# Antibody Fv variants against the addiction module antidote protein

Target, the addiction module antidote protein: METTRFDIADYLDSEEMIAEYLNTVLEDGDSSDLIVAIGHIAKSIGMTKIAEKTGMSRPSLYKALSDGAKPQFGTIMKVLKAIGGQIKVKPMSA

Starting Fv, numbered sequentially along each chain: VH: QVQLVQSGAEVKKPGASVKVSCKAFGYTFTFYFIHWVRQAPGQGLEWVGWIQPHKGRTRYAQKFQGRVTMTRDTSISTAYMELSRLRSDDTAVYYCARGTLYLPGTFDSWGQGTMVTVSS VL: DIQMTQSPSSVSASVGDRVTIACQASQYVSSELNWYQQRPGKAPQLLIYKASRLKSGVPSRFSGSGSGTDFTLTINSLQPEDFATYYCQQEDYLPLTFGGGTKLEIK

Computed backbone of the complex, before any changes:
């Protein structure tokens, strides 16, 4: 087997896997990891489809979801809604 | 707490096969990758391959392609690695390890290891 | 395959010392670099992921740095339990590959 890039997007093929991936990133990652994770999910669904749902151009969507990007929270919320996700807030454990 | 419990040590002759089990506890087995990593006595770590239990997808290092088979039984949260046509240089401790979805190649939990000894 | 080269292969140090271990990848792996500790007779344990992030419960005397091809694990103020073998591992490409290990011994 030749050396190949390890791309998690190839393995996000159910709603349950996508949700668990996001939850794991939120538990163990930081805000930049969340941006990258949303990018992987968008790639798994299809960048063209997400661009259409958000009203963003494909180049703008790629830039917003690139590693190291700092998109506005409103952009993140648009993309989350387009991928079928939502953010819920839970109180921290006592 | 995440725990991986492996089957006991095996002694095999050259040409035989071995099947090592790895039972998962404390998390949803089907959501996380299981890797197999081996360590020959006094040597370093060598990745053998991984299985995605959800779909049963596998990838193997080229060195083991054609001799290794990784499977799982999701009803008992158990992964298996079978290595065939054993040779003396397959003597090693075989570990299973969990990769997270966030970092699938990061091994955040390891089994205790299974010693496989291949001798004539 | 991506070759991971660790140096030194062994190091002798005393309790309280600072130790630095280097890891070099044969090609660019960004920050997808993990560090593991293996005590004698035990399974490896994750210390650091993504080059510099400590796994929960790992003491703050451990730190990682680097990106691209050159990475470093530093242990400040060595404790008796730190005498072990340390491995780096890249996860940017398949097959996943480990460094040859660095054995940290008591002086």
């Amino acid at each position: 087997m030749e050396t190949t890039r390890f791309d998690i997007a190839d393995y996000l093929d159910s709603e349950e896997m996508i949700a668990e991936y996001l939850n794991t990133v939120l538990e163990d990652g930081d805000s930049s990891d969340l941006i990258v994770a949303i990018g992987h999910i968008a790639k798994s669904i299809g960048m063209t489809k997400i661009a259409e749902k958000t009203g963003m151009s494909r180049p703008s969507l790629y830039k917003a979801l690139s590693d190291g990007a700092k998109p506005q929270f409103g952009t993140i919320m648009k993309v989350l809604k387009a991928i079928g996700g939502q953010i819920k807030v839970k109180p921290m454990s006592a | 707490q995440v725990q991986l419990v492996q089957s006991g040590a095996e002694v095999k002759k050259p040409g035989a096969s071995v099947k090592v089990s790895c039972k998962a506890f404390g998390y949803t087995f089907t959501f996380y990758f299981i890797h197999w990593v081996r360590q020959a006595p006094g040597q370093g770590l060598e990745w053998v391959g991984w299985i995605q239990p959800h779909k049963g997808r596998t990838r193997y290092a080229q060195k083991f392609q054609g001799r290794v088979t990784m499977t799982r039984d999701t009803s008992i949260s158990t992964a298996y690695m079978e290595l065939s046509r054993l040779r003396s240089d397959d003597t090693a401790v075989y570990y299973c390890a969990r990769g997270t979805l966030y970092l699938p190649g990061t091994f955040d939990s390891w089994g205790q290891g299974t010693m496989v000894t291949v001798s004539s | 395959d991506i070759q991971m080269t660790q140096s030194p292969s062994s190091v002798s140090a005393s309790v309280g010392d600072r130790v630095t271990i280097a890891c070099q990848a044969s090609q660019y792996v960004s920050s997808e670099l993990n560090w593991y500790q293996q005590r004698p007779g035990k399974a490896p344990q994750l210390l650091i992921y993504k080059a510099s992030r400590l796994k929960s419960g790992v003491p703050s005397r451990f730190s990682g740095s680097g990106s691209g091809t050159d990475f470093t694990l530093t242990i400040n103020s060595l404790q008796p339990e730190d005498f072990a073998t340390y491995y780096c591992q890249q996860e940017d490409y398949l097959p996943l590959t480990f460094g040859g290990g660095t054995k940290l011994e008591i002086k």

All structures and binding effects here were predicted by a model, and experiments might show something different.

## Heavy-chain L101Y with light-chain E91D

The first variant replaced heavy-chain Leu101, which lay against target Met17, Glu20 and Tyr21, and light-chain Glu91, which grazed target Phe6. The predicted verdict was an equivalent binder, so the starting design remained the parent.

Tyr101 kept target Met17 and Tyr21 but exchanged Glu20 for Ile8 and Tyr11, while the shorter Asp91 made no lasting contact. The largely hydrophobic patch seemed to have room for a ring, although the two substitutions could have masked each other's effects.

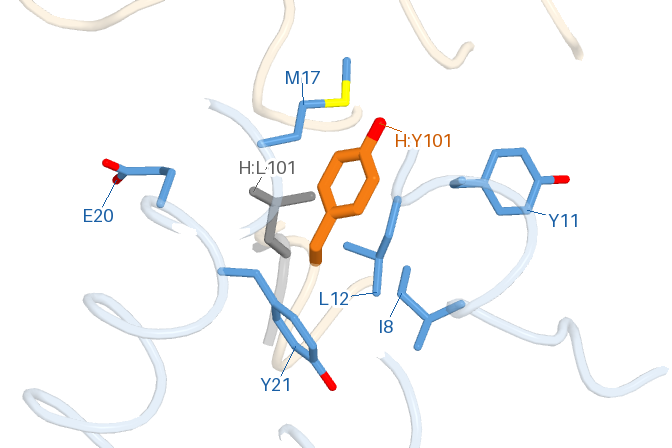
Heavy-chain L101Y, with the old side chain in gray, the new one in orange, and target Ile8, Tyr11, Leu12, Met17, Glu20 and Tyr21 in blue. Dashes in these pictures mark polar contacts in a single prediction; only those that persist from model to model count as bonds in the text.

## Heavy-chain Y32W

Heavy-chain Tyr32 rested on target Glu20 and hydrogen-bonded to it. When Y32W was introduced into the parent, predicted binding was essentially unchanged, and the substitution was not kept.

Trp32 only brushed target Glu20 and Thr24. The lost hydrogen bond may have been worth little because water can satisfy a glutamate about as well as a tyrosine hydroxyl can.

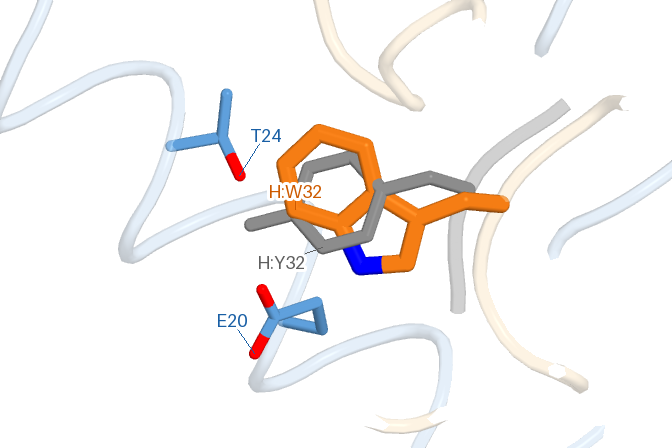
Heavy-chain Y32W beside target Glu20 and Thr24.

## Light-chain Y49N

Light-chain Tyr49, a framework residue, formed a hydrogen bond with the backbone of target Asp28. Introducing Y49N gave no real shift in computed binding, and the parent was retained.

Asn49 had no stable contact with the target, probably because it was too short to span the gap. That backbone bond appeared dispensable.

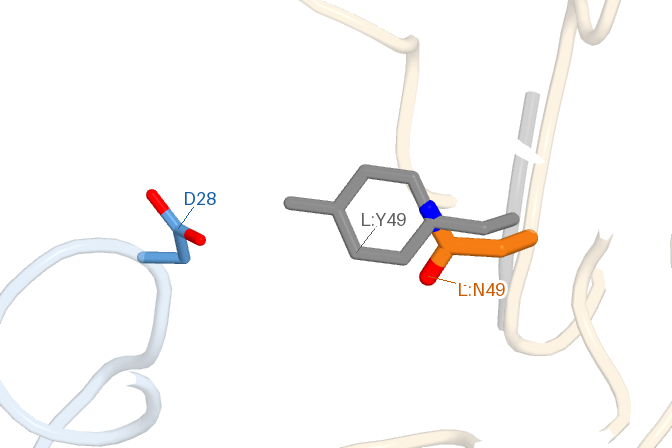
Light-chain Y49N near target Asp28.

## Heavy-chain F33Q with K55S

In the parent, heavy-chain Phe33 sat against target Ile8 and Tyr11, and heavy-chain Lys55 just reached target Asp13. Together, F33Q and K55S were predicted to leave binding about the same, and neither was carried forward.

Gln33 lost the ring's contacts, while Ser55 stayed marginally in touch with target Asp13. Elsewhere, heavy-chain His54 gained a hydrogen bond to that aspartate, and heavy-chain Trp47 and light-chain Pro95 met target Met1. These gains may have offset the missing aromatic packing.

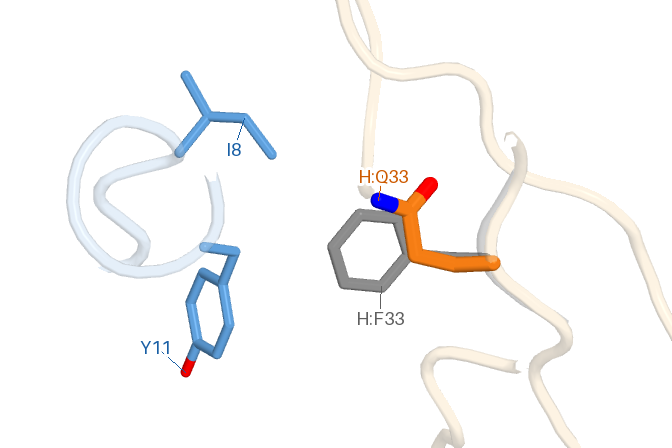
Heavy-chain F33Q with target Ile8 and Tyr11.

## Heavy-chain L101N

This substitution put a polar amide in place of heavy-chain Leu101, the CDR-H3 residue contacting target Met17, Glu20 and Tyr21. With L101N, the Fv was expected to bind about as tightly, so the parent stood.

Asn101 lay against target Glu20 and hydrogen-bonded to its backbone and to target Thr24. Heavy-chain Tyr102 lost target Asp28 and Gly29, while heavy-chain His35 and Lys55 picked up target Phe6 and Asp13, respectively. This helical stretch of the target offered both polar and nonpolar partners, so hydrogen bonds plausibly stood in for hydrophobic contact.

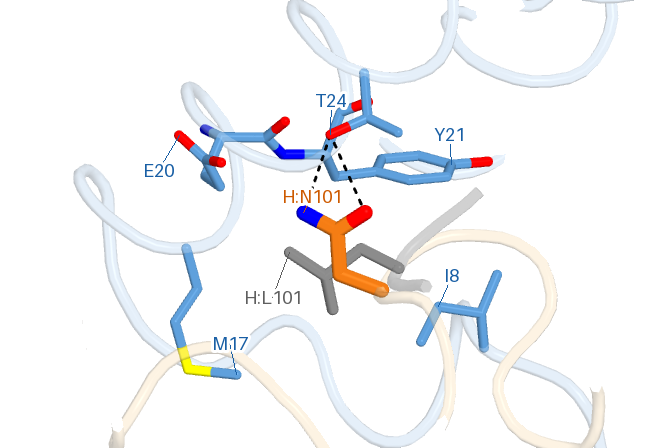
Heavy-chain L101N among target Ile8, Met17, Glu20, Tyr21 and Thr24.

## Heavy-chain Y32F with light-chain Y93W

Two tyrosines were exchanged for other aromatics. Heavy-chain Tyr32 had hydrogen-bonded to target Glu20, and light-chain Tyr93 had covered target Thr3, Thr4 and Arg5, with a hydrogen bond to the arginine. The modelled verdict was a binder on a par with the parent, and the pair was set aside.

Both hydrogen bonds disappeared. Phe32 only skimmed target Glu20, but Trp93 covered the same three residues as before, and heavy-chain Trp47 and light-chain Pro95 gained contact with target Met1. Neither hydroxyl seemed essential.

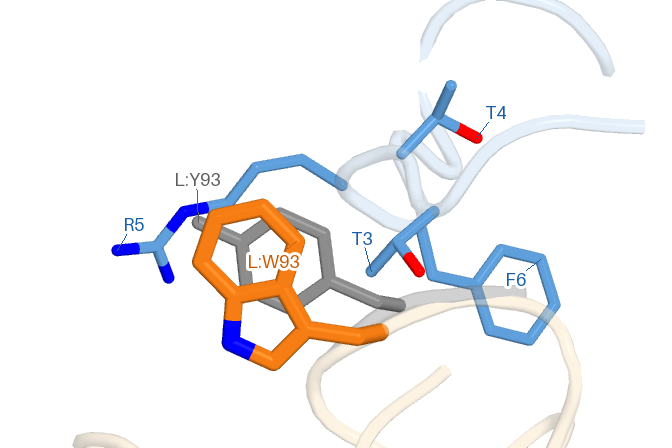
Light-chain Y93W alongside target Thr3, Thr4, Arg5 and Phe6.

## Heavy-chain L101A with light-chain Y93D

Heavy-chain Leu101 contacted target Met17, Glu20 and Tyr21, while light-chain Tyr93 lay along target Thr3, Thr4 and Arg5. When L101A and Y93D were introduced together, predicted binding was greatly weakened, and the parent was kept.

The variant could not be placed on the target with confidence, so there were no reliable new contacts to examine. Stripping bulky side chains from two parts of the interface at once may have removed more packing than the rest could make up for. The loss could not be assigned to either substitution alone.

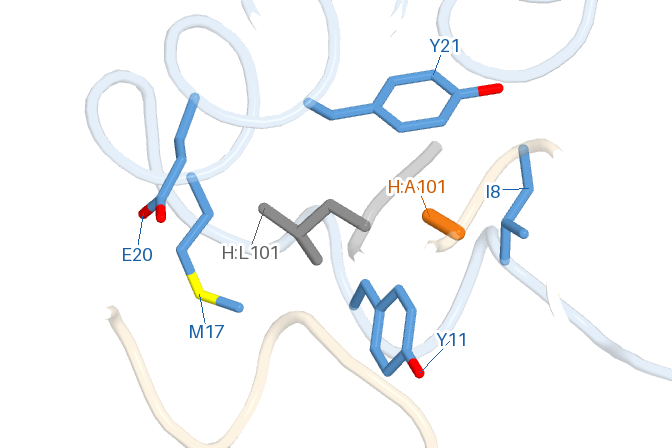
Heavy-chain L101A shown with target Ile8, Tyr11, Met17, Glu20 and Tyr21.

## Light-chain R53V

Light-chain Arg53, in CDR-L2, formed salt bridges with target Asp30 and Asp33. Introducing R53V produced no appreciable change in predicted binding, and it was not adopted.

Val53 made no persistent contact, while heavy-chain Lys55 settled against target Asp13. Surface salt bridges often repay little more than the cost of shedding water from their charges, which might explain why these could be spared.

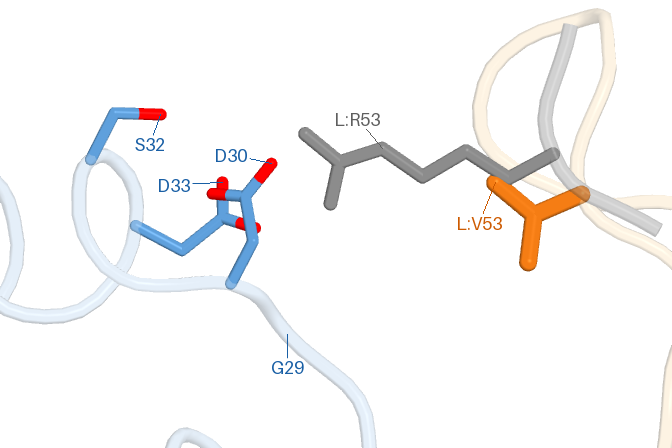
Light-chain R53V near target Gly29, Asp30, Ser32 and Asp33.

## Light-chain Y93E

Glutamate replaced light-chain Tyr93, the CDR-L3 ring that covered target Thr3 to Arg5 and hydrogen-bonded to the arginine. Against the parent, Y93E was predicted to leave binding much as it was, and it went no further.

Glu93 merely grazed target Thr4 and formed no salt bridge with target Arg5. Heavy-chain Trp50, Arg59 and Gln62 also lost their respective contacts with target Tyr11, Thr4 and Met1. The contacts did not explain why so much loss was tolerated. The result did suggest that a negative charge here was not enough to account for the earlier drop with L101A and Y93D.

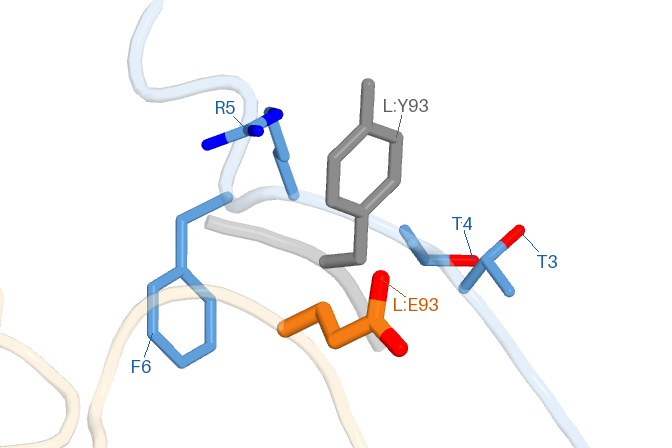
Light-chain Y93E beside target Thr3, Thr4, Arg5 and Phe6.

## Heavy-chain F31Y

Heavy-chain Phe31, in CDR-H1, leaned on target Glu16 and Glu20. With F31Y, the Fv was expected to bind just about as tightly, and the parent stayed in place.

Tyr31 kept only the contact with target Glu20. Its hydroxyl gained no hydrogen bond to the target, which probably left it nothing to offer over phenylalanine.

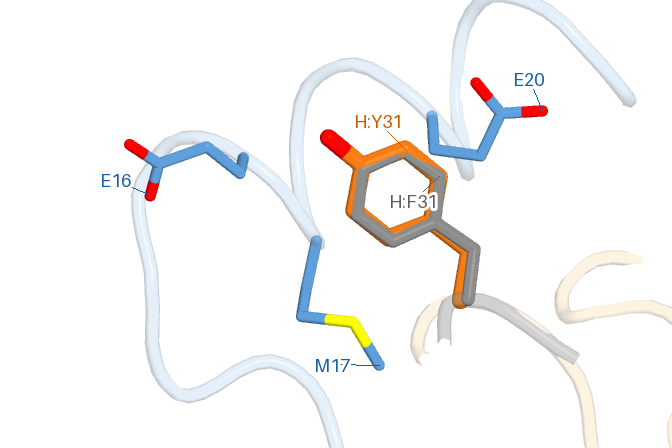
Heavy-chain F31Y with target Glu16, Met17 and Glu20.

## Heavy-chain Q52Y

This variant put tyrosine in place of heavy-chain Gln52, a CDR-H2 residue resting on target Tyr11. The computed verdict was an equivalent binder, and the substitution was not retained.

Tyr52 touched both target Tyr11 and Met17, while heavy-chain Arg59 lost its hydrogen bond to target Thr4. Any benefit from the extra packing may have been spent on accommodating the large, rigid ring.

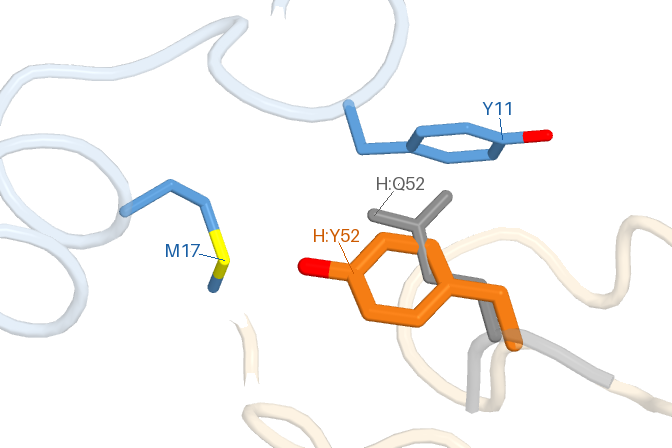
Heavy-chain Q52Y next to target Tyr11 and Met17.

## Heavy-chain T30S with light-chain D92E

Heavy-chain Thr30 lightly touched target Met17. Light-chain Asp92 formed a salt bridge with target Arg5 and a backbone-to-backbone hydrogen bond with target Phe6. When T30S and D92E were introduced, predicted binding improved, and this variant became the parent.

Ser30 had no steady contact, and Glu92 preserved both of the aspartate's interactions. Heavy-chain His35 and Lys55 gained packing with target Phe6 and Asp13, respectively, as did light-chain Pro95 with target Met1. Meanwhile, heavy-chain His54 and Leu101 lost target Met17, and light-chain Tyr93 lost its hydrogen bond to target Arg5.

The longer glutamate may have held the salt bridge while letting the interface settle differently, or the smaller serine may have eased the fit of CDR-H1. Neither was tested alone, so the gain belonged to the pair.

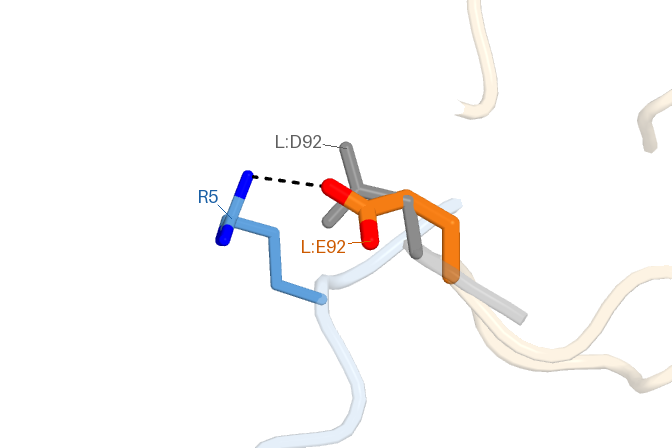
Light-chain D92E with target Arg5.

## Heavy-chain T100S

Heavy-chain Thr100, in CDR-H3, had no consistent contact with the target. Introducing T100S into the new parent brought no clear shift in modelled binding, so threonine was kept.

Ser100 just reached target Thr24. Heavy-chain Phe33, His54 and Arg57 gained contacts with target Ile8, Met17 and the Asp10 backbone, respectively. Heavy-chain His35 left target Phe6, and light-chain Lys50 lost a salt bridge with target Asp33. These scattered changes appeared to cancel.

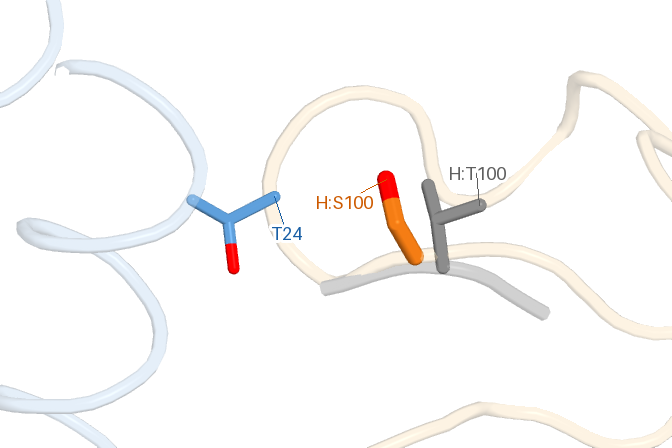
Heavy-chain T100S near target Thr24.

## Heavy-chain G105L

Heavy-chain Gly105 made only glancing contact with target Phe6. Against the parent, G105L was predicted to leave the Fv neither a better nor a poorer binder, and it was not taken forward.

Leu105 pressed against target Phe6, but heavy-chain His35 lost that same ring, suggesting that one contact had simply replaced another. Other changes also ran both ways: heavy-chain Lys55 gained a salt bridge with target Asp13, for example, while heavy-chain Trp50 parted from target Tyr11.

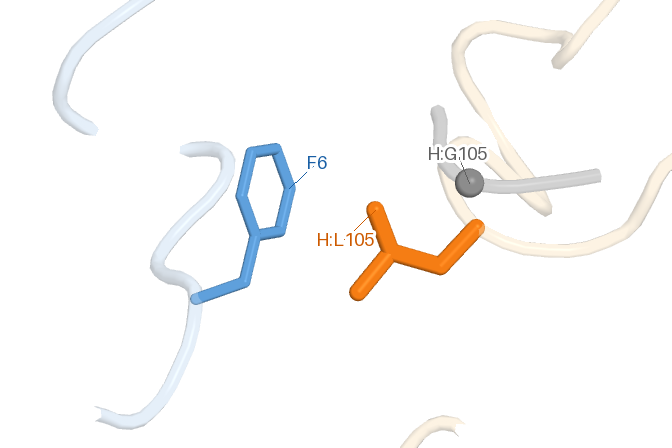
Heavy-chain G105L beside target Phe6.

## Heavy-chain Q52L

In this parent, heavy-chain Gln52 lay against target Tyr11 and hydrogen-bonded to its backbone. With Q52L, the Fv was expected to bind more tightly, and the substitution was kept.

Leu52 contacted target Met17 instead. Nearby, heavy-chain His54 regained that methionine and hydrogen-bonded to target Glu16, and heavy-chain Phe33 met target Ile8. Heavy-chain Tyr32 and His35 lost target Glu20 and Phe6, respectively.

Leucine is a natural nonpolar partner for methionine, but tyrosine had reached the same residue without a predicted benefit. The advantage may therefore have come from a more compact side chain that let its neighbors engage too, although the two substitutions were made in different parents.

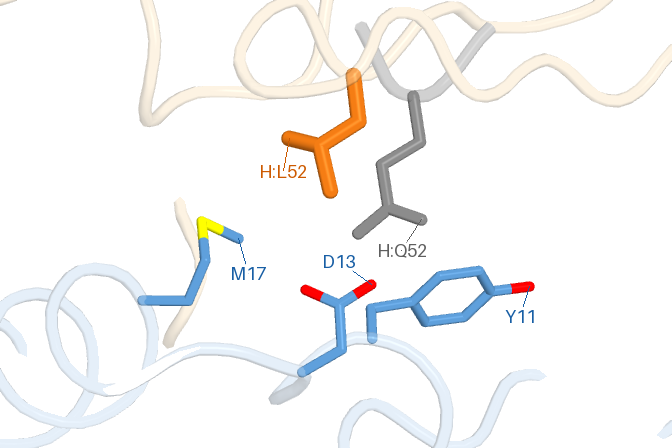
Heavy-chain Q52L among target Tyr11, Asp13 and Met17.

## The design with heavy-chain T30S and Q52L and light-chain D92E

The best design overall carried these three substitutions. It was predicted to bind far better than the start, and its interface was modelled with moderate confidence.

Final sequence: VH: QVQLVQSGAEVKKPGASVKVSCKAFGYTFSFYFIHWVRQAPGQGLEWVGWILPHKGRTRYAQKFQGRVTMTRDTSISTAYMELSRLRSDDTAVYYCARGTLYLPGTFDSWGQGTMVTVSS VL: DIQMTQSPSSVSASVGDRVTIACQASQYVSSELNWYQQRPGKAPQLLIYKASRLKSGVPSRFSGSGSGTDFTLTINSLQPEDFATYYCQQEEYLPLTFGGGTKLEIK

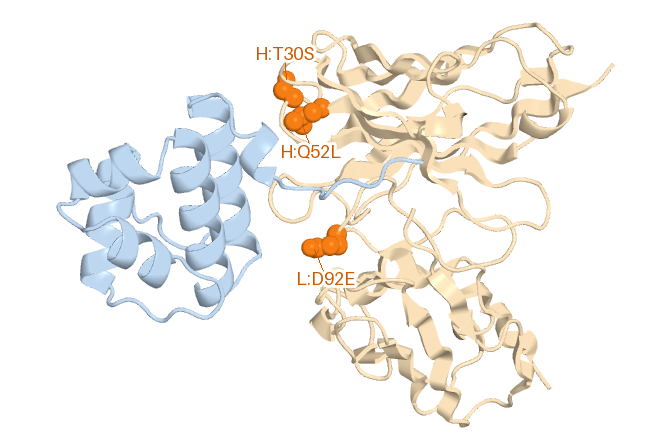
The whole final complex, with the target in pale blue, the binder in pale orange, and the side chains that differ from the start as orange spheres.

## What the predictions favored

The predictions favored aromatic and aliphatic side chains over the target's hydrophobic residues. Heavy-chain Phe33, Trp50 and Pro104 together covered target Phe6, Ile8 and Tyr11, while heavy-chain Phe31, Leu52, His54 and Leu101 gathered around target Met17. Heavy-chain Tyr102 extended the contact over target Thr24 and Val25 and hydrogen-bonded to target Asp33. The clearest single preference was for a medium-sized nonpolar residue, leucine, at heavy-chain position 52.

Along the target's N-terminal loop, the best model used backbone hydrogen bonds from light-chain Glu92 and Leu94, with the glutamate pairing with target Arg5. Basic residues faced the target's acids: heavy-chain Lys55 and Arg57 at Asp13, and light-chain Arg53 at Asp33.

Not every contact was needed. Heavy-chain Tyr32 and light-chain Tyr49 and Arg53 were each replaceable, and larger rings brought no predicted gain in the variants that carried them. Heavy-chain position 101 and light-chain position 93 each accepted a polar residue on its own. The predictions argued most strongly against shrinking both together, to alanine and aspartate, so keeping a substantial side chain at one or both looked the safer choice.